Minibinder design against nodulation protein L

Target, nodulation protein L: MAMSEKQKMLAGELYYPGDPEILADQAAAKAWMVRYNAALAASPDERRALLAERLASAGAGAVIRPPFHCDYGYNIHLGKGAFLNFNCVILDVVEVHIGAGAQIGPAVQLYTADHPRDPEARRSGVEFGRPIHIGRNVWVGGGAIILPGVTVGDDAVIGAGSVVTRDVPAGATVVGNPARIR

Starting binder: SVSLKGLTLAQRYRALRRAFRRQNGRSGDGDDDDDDDEVDEILAAVRRAISKAPPDSPKAKRLRELLRAFYAAENASEALAYLRQLREILR

This is the structural model for those sequences.
Amino acid sequence: MAMSEKQKMLAGELYYPGDPEILADQAAAKAWMVRYNAALAASPDERRALLAERLASAGAGAVIRPPFHCDYGYNIHLGKGAFLNFNCVILDVVEVHIGAGAQIGPAVQLYTADHPRDPEARRSGVEFGRPIHIGRNVWVGGGAIILPGVTVGDDAVIGAGSVVTRDVPAGATVVGNPARIR
Amino acid sequence: SVSLKGLTLAQRYRALRRAFRRQNGRSGDGDDDDDDDEVDEILAAVRRAISKAPPDSPKAKRLRELLRAFYAAENASEALAYLRQLREILR
Repeated sequence: MAMSEKQKMLAGELYYPGDPEILADQAAAKAWMVRYNAALAASPDERRALLAERLASAGAGAVIRPPFHCDYGYNIHLGKGAFLNFNCVILDVVEVHIGAGAQIGPAVQLYTADHPRDPEARRSGVEFGRPIHIGRNVWVGGGAIILPGVTVGDDAVIGAGSVVTRDVPAGATVVGNPARIR
Repeated sequence: SVSLKGLTLAQRYRALRRAFRRQNGRSGDGDDDDDDDEVDEILAAVRRAISKAPPDSPKAKRLRELLRAFYAAENASEALAYLRQLREILR
């Protein structure tokens, strides 16, 4: 049986993002985001119910402050007590994991979406994703950008405004663009 | 075995976490986060391993094949069988 474009996407393989099933998922995510972002003044329990409706998982006490934007939602995993501040953006073509107790500053951007480096392949329209993993008790400063495929180890600190292009060791502090261990 | 057809991806993950608890001898259908996290942790580790490995490595190819089968599975027993195979390769 041939694999669908959505199955390829979820597996981290090359896929065509113009596939009707994928476009329908994006439309559903947009509809969900309208509801979620209208819930700024709702109770924490109401917002958690909306997260549980769409996200792959949301541990007890997990919080995302609206406004929030994502590609799909269903590839996002939040650990217990993970906290995302205002205006975060997650391009969750494949998994984004945010560990227990992680504190994500406002306007942080997490990109799993990636493109072939070969110009011909890129012209064909195929894309792929590389997962992002943020460990337990990580602090990501506001305005930071984390690129596809990055793993941030437990207890690490990402300085505000940093562009994280490589893995960050557990307990390390990185700053800058590109981010480097301080 | 619980059917996965027609479920949203979020509903699919919830069904799989519930079925995983049952197959591992856990009682009830409670909201124990420790049990729920294990399916998520296996998938996270698999995806990291694929991302970090050389593109042509036999291990990465095998992981991708099983991950595709996991998402294509039409019932929980089938999906969880693939999840276990993925877990074994990571050990």

The structures and effects described here are all model predictions, and none has been checked by experiment.

1. L9W, in binder helix 1, is expected to reduce affinity sharply relative to the starting design, which serves as the first reference. The leucine rests against target L10 and Y74, whereas the tryptophan variant cannot be placed reliably on the target. The indole is probably too large for this hydrophobic spot, and L9 stays.

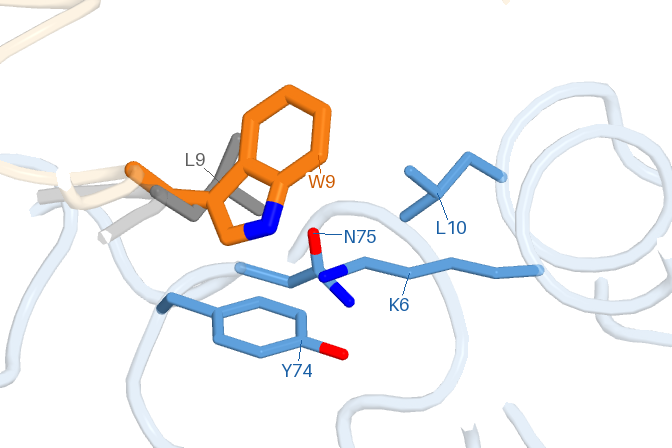
L9W near target L10 and Y74, with the old side chain in gray, the new one in orange and target residues in blue. In every panel, a dashed line is a polar contact in that particular model; the text goes by what most predictions agree on, which may be fewer bonds.

2. With D40H, in binder helix 2, predicted affinity is essentially unchanged. The aspartate hydrogen bonds to target S57, while the histidine lies against target H77 and hydrogen bonds to that residue instead. One polar contact seems to substitute for another, and the mutation is not kept.

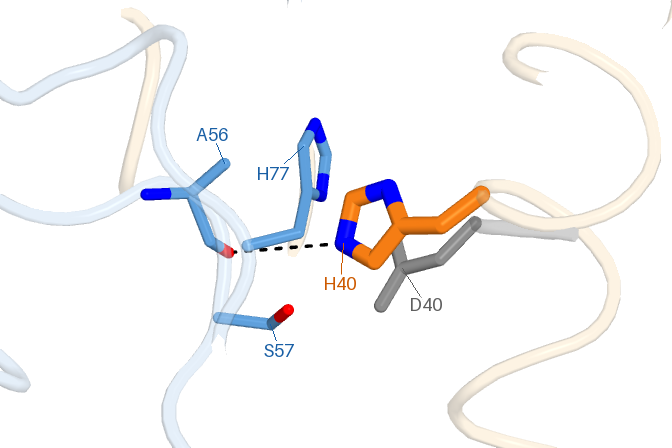
D40H with target A56, S57 and H77.

3. R68M, in binder helix 3, is computed to be strongly favorable. The arginine contacts target M3, A11 and E13 and forms a salt bridge with E13. Methionine keeps these neighbors and adds target K8, while binder R64 takes over the salt bridge. The gain plausibly comes from fitting a flexible, nonpolar side chain into this patch without leaving the glutamate unpaired. The R68M design becomes the reference.

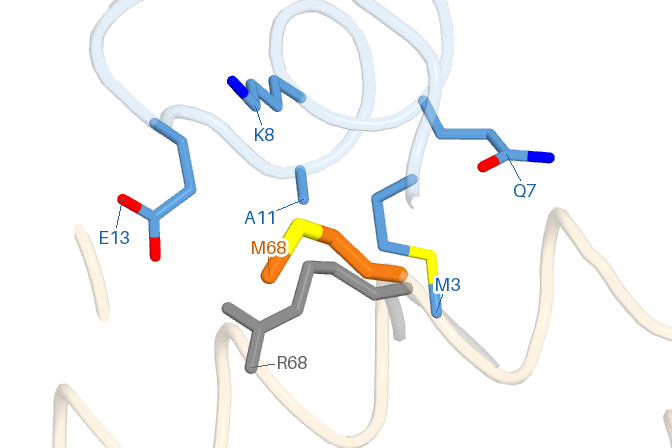
R68M among target M3, K8, A11 and E13.

4. Predicted affinity decreases steeply with D40Y. In the current reference, the helix 2 aspartate sits against target H77; with tyrosine, no dependable binding arrangement emerges. Since histidine is tolerated in step 2, the trouble may be the longer, less polar side chain rather than a ring as such. D40 is retained.

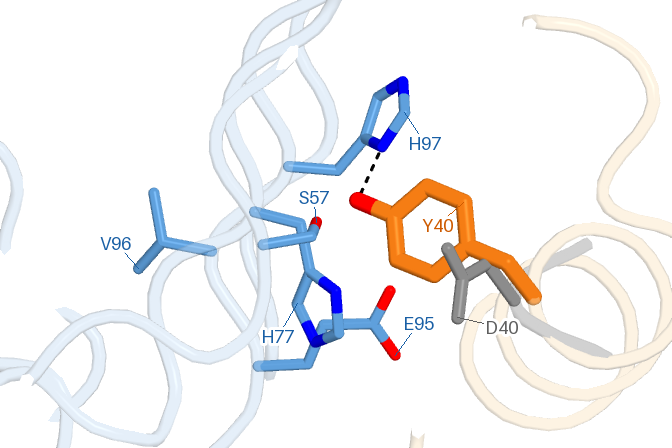
D40Y near target S57, H77, E95 and H97.

5. L9V is computed to be highly unfavorable and is discarded. Leucine reaches from helix 1 to target L10 and Y74, but the valine variant has an uncertain position on the target. Valine is shorter, branches next to the backbone and suits helices less well. Together with step 1, this suggests that the site needs the size and shape of leucine as well as its hydrophobicity.

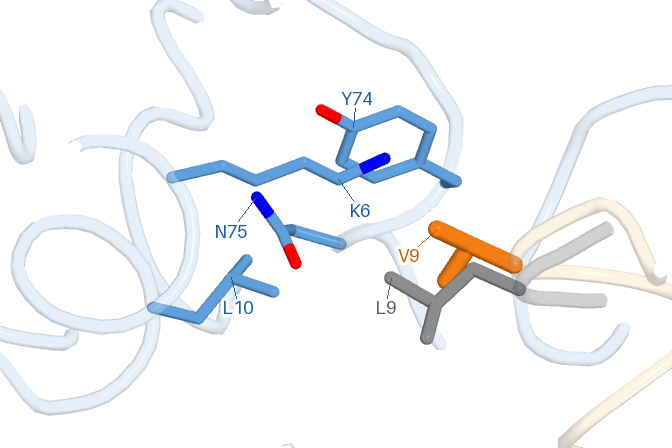
L9V beside target L10 and Y74.

6. A10Y, in binder helix 1, is expected to reduce affinity greatly. The alanine only grazes target A52, E53, R54 and L55, and tyrosine leaves the complex without a trustworthy model. A likely reading is that the helix passes too close to this stretch to admit an aromatic ring. The reference keeps A10.

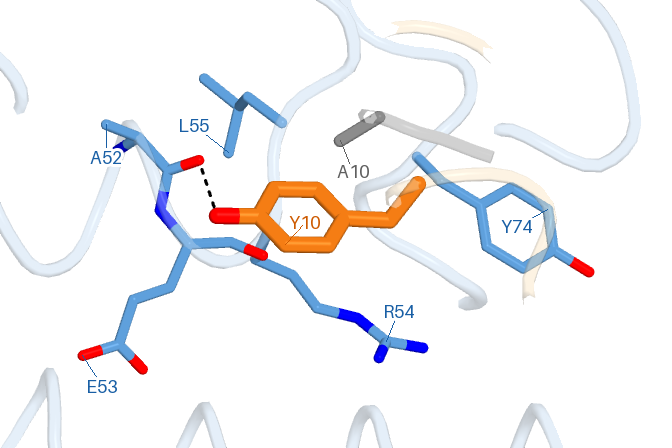
A10Y with target A52, E53, R54 and L55.

7. R17K, also in helix 1, brings a large decrease in predicted affinity. Arginine hydrogen bonds to the backbone of target A56, whereas lysine makes only glancing contact with target A56 and S57. Both are positively charged, so the reach and hydrogen-bonding geometry of the guanidinium group appear to be what matters. R17 stays.

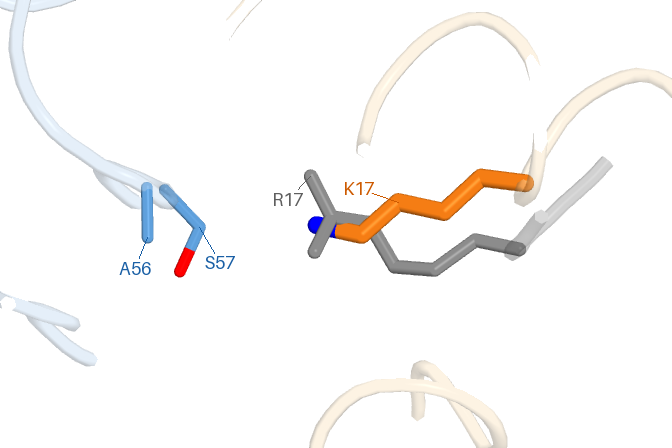
R17K next to target A56 and S57.

8. L67V, in binder helix 3, is computed to be unfavorable and is not kept. Both side chains touch target A11, so the contacts alone do not explain the loss. Valine may fill the space less well or weaken the helix.

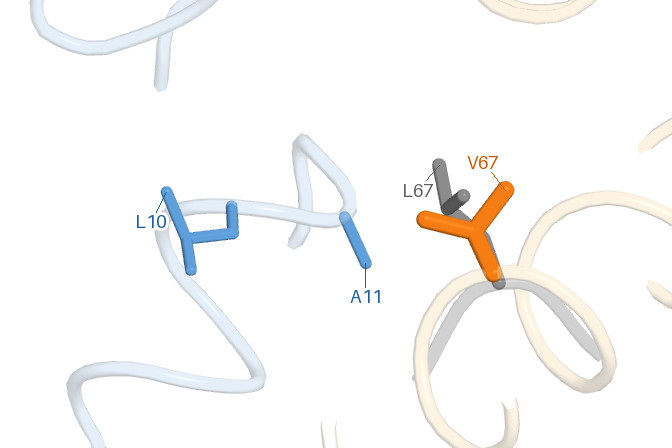
L67V with target L10 and A11.

9. Predicted affinity decreases with R64M, in binder helix 3. Methionine still touches target E13 and also meets target G12, but it cannot form the arginine's salt bridge to E13. The same substitution helps at binder position 68, where R64 is available to take over that pairing. Here the glutamate is probably left without a partner, and the reference keeps R64.

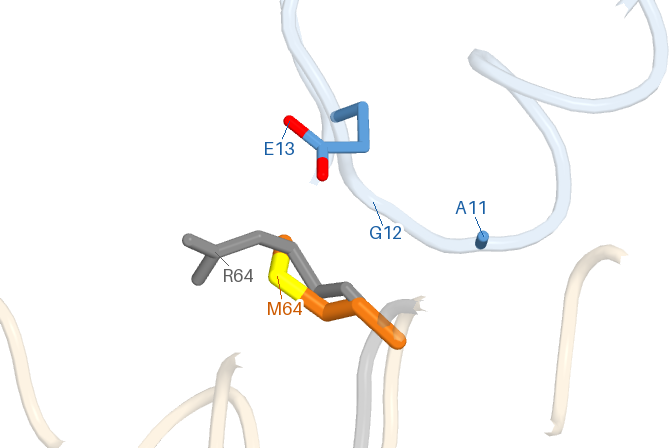
R64M alongside target A11, G12 and E13.

10. D40L is expected to reduce affinity substantially and is dropped. Leucine lies against target H77 just as aspartate does, so the contact partner is the same. The loss may instead reflect a nonpolar group placed near target S57 and H77, whose polar side chains it cannot hydrogen bond with.

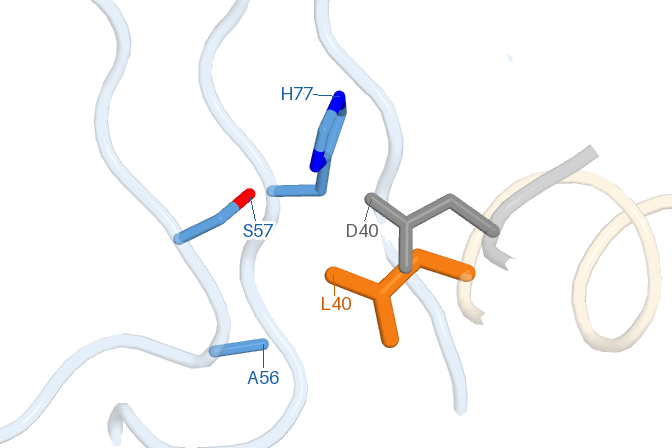
D40L near target A56, S57 and H77.

11. R47K, in binder helix 2, is computed to be neutral. Arginine contacts target E95 and P131 and forms a salt bridge with E95; lysine touches only E95 and makes no bridge. That ion pair therefore seems to contribute little overall. The reference does not change.

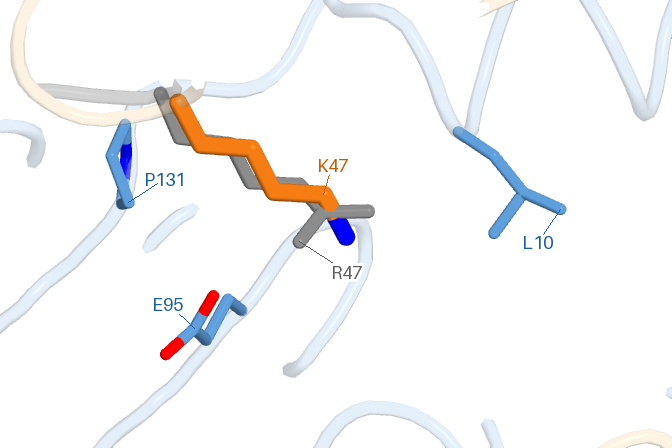
R47K with target L10, E95 and P131.

12. For S51Y, further along helix 2, predicted affinity decreases sharply. The serine nestles against target R130 and P131, and the tyrosine variant cannot be positioned with any certainty. As at binder position 10, a small residue probably permits a close approach that a large ring obstructs. S51 is retained.

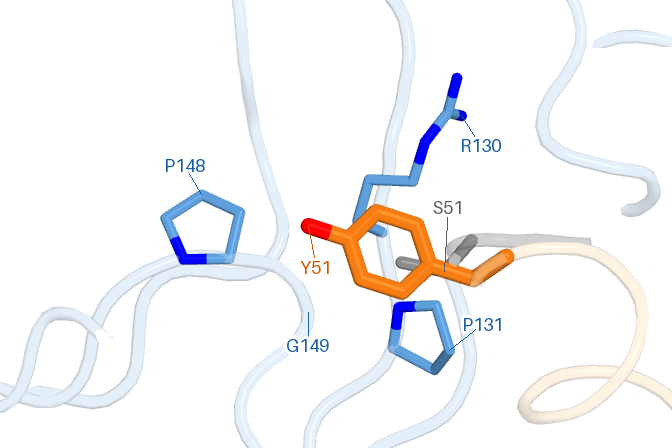
S51Y near target R130, P131, P148 and G149.

13. R48K, in binder helix 2, leaves predicted affinity about where it was and is not adopted. Arginine hydrogen bonds to target H133 and leans on both H133 and T151, while lysine merely brushes target P131 and T151. The lost contacts would suggest a penalty, so they may be worth less than they appear. Step 7 shows how differently the same substitution can fare elsewhere.

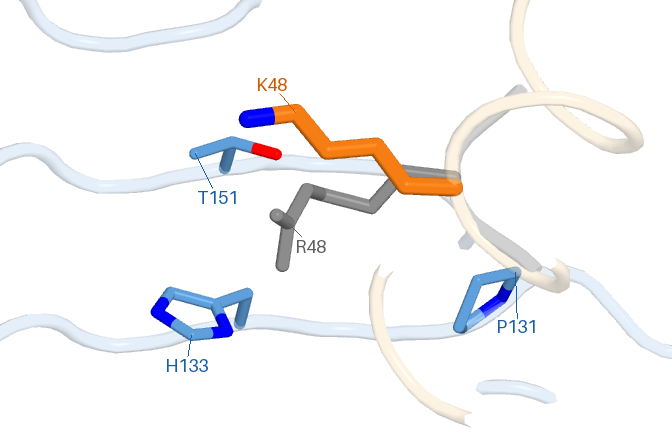
R48K with target P131, H133 and T151.

14. D40S is computed to be unfavorable, though less severely than tyrosine or leucine at this position. Serine hydrogen bonds to target H77, which the reference aspartate simply touches, so the contacts do not account for the decline. Remaining polar may limit the damage, while serine may be too short to fill the site as aspartate or histidine does. D40 stays.

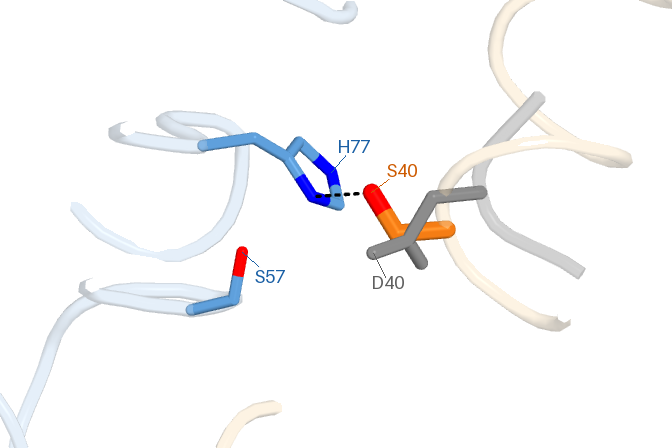
D40S beside target S57 and H77.

15. R47A, in binder helix 2, is expected to enhance affinity. Alanine still touches target E95 and P131 but gives up the salt bridge. Elsewhere, binder Y13 gains a hydrogen bond to target E95, binder D40 gains one to target H77, and binder A10 settles against target R54. Binder K52 loses its hydrogen bond to the backbone of target G149. Removing a long side chain, which lysine in step 11 does not do, may let helices 1 and 2 seat better. R47A+R68M becomes the reference.

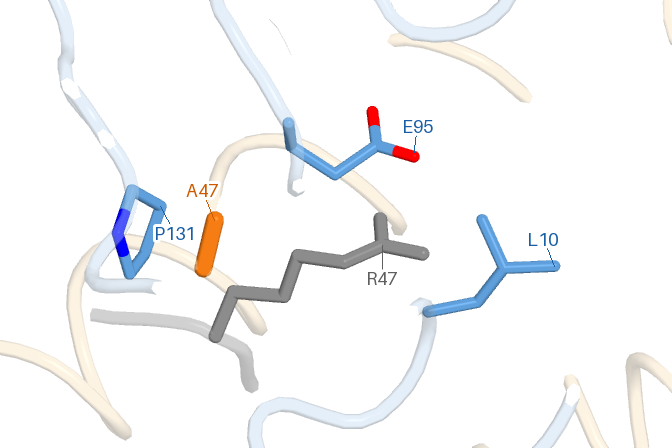
R47A with target L10, E95 and P131.

16. S57D, in a binder loop, has no appreciable effect on predicted affinity. Neither residue makes lasting contact with the target. Elsewhere, binder D40 and R48 gain contact with target H77 and T151 respectively, binder K52 recovers its hydrogen bond to the target G149 backbone, and binder R64 loses contact with target A11. These shifts appear minor or offsetting, and the mutation is not carried forward.

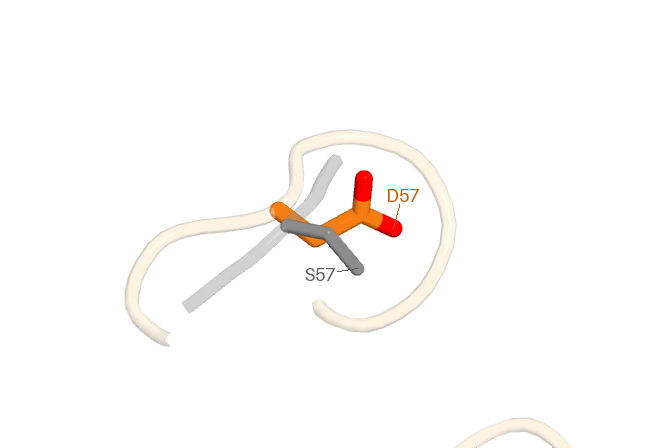
S57D in the binder, with no target residue near enough to be drawn.

17. D34P, another binder loop mutation, is computed to make little difference. The aspartate has no persistent partner on the target, while proline touches target A58. Binder M68 also picks up target Q7, and binder R64 loses target A11. The added contacts apparently bring no net benefit, so the reference stands.

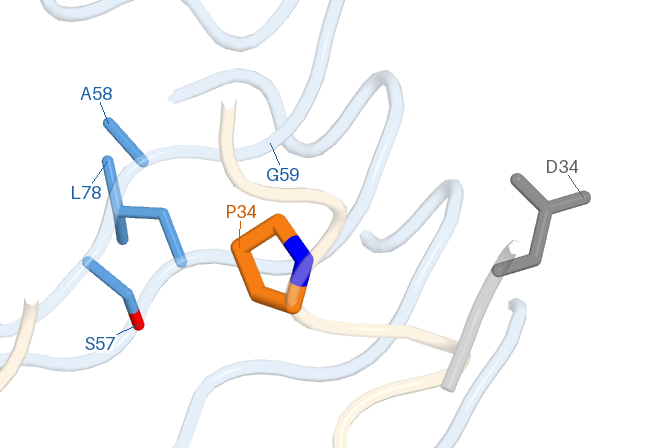
D34P near target S57, A58, G59 and L78, with the old binder superimposed on the new pose.

The best design overall is R47A+R68M, from step 15. Its predicted affinity is much higher than that of the starting binder, and its interface is modelled with confidence.

Final binder: SVSLKGLTLAQRYRALRRAFRRQNGRSGDGDDDDDDDEVDEILAAVARAISKAPPDSPKAKRLRELLMAFYAAENASEALAYLRQLREILR

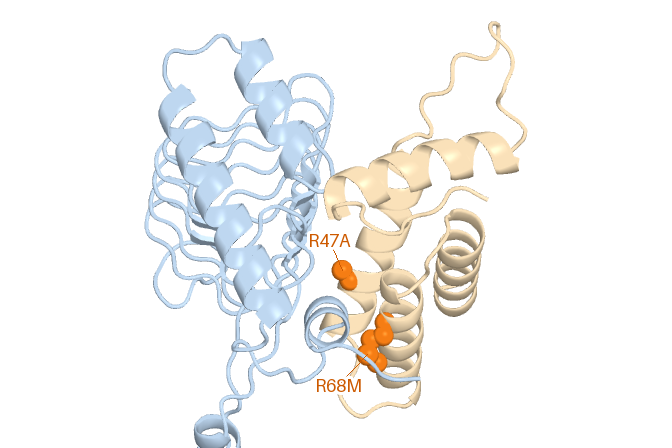
The whole final complex, with the target in pale blue, the binder in pale orange and the side chains changed by R47A+R68M as orange spheres.

Against this target, the predictions favor well-fitted nonpolar side chains around the target's N-terminal region. Binder L9 meets target L10 and Y74, binder L67 meets target A11, and binder M68 covers target M3, K8, A11 and E13. Beside them, arginine at binder position 64 is preferred over methionine, probably because it pairs with target E13.

Among the polar contacts, the predictions favor arginine at binder position 17 for the target A56 backbone, and aspartate at position 40 for target S57 and H77. Histidine is comparable at position 40, though it was tried only in the starting design. Small residues suit binder positions 10, 47 and 51, and with alanine at 47, target E95 takes hydrogen bonds from binder Y13 and Y71, neither of which was varied.

The binder changes predicted to cost affinity are large aromatics at positions 9, 10, 40 and 51, valine at 9 or 67, lysine at 17, methionine at 64, and leucine or serine at 40. Lysine at 47 or 48 and the loop mutations at 34 and 57 are computed to be tolerated but offer no gain.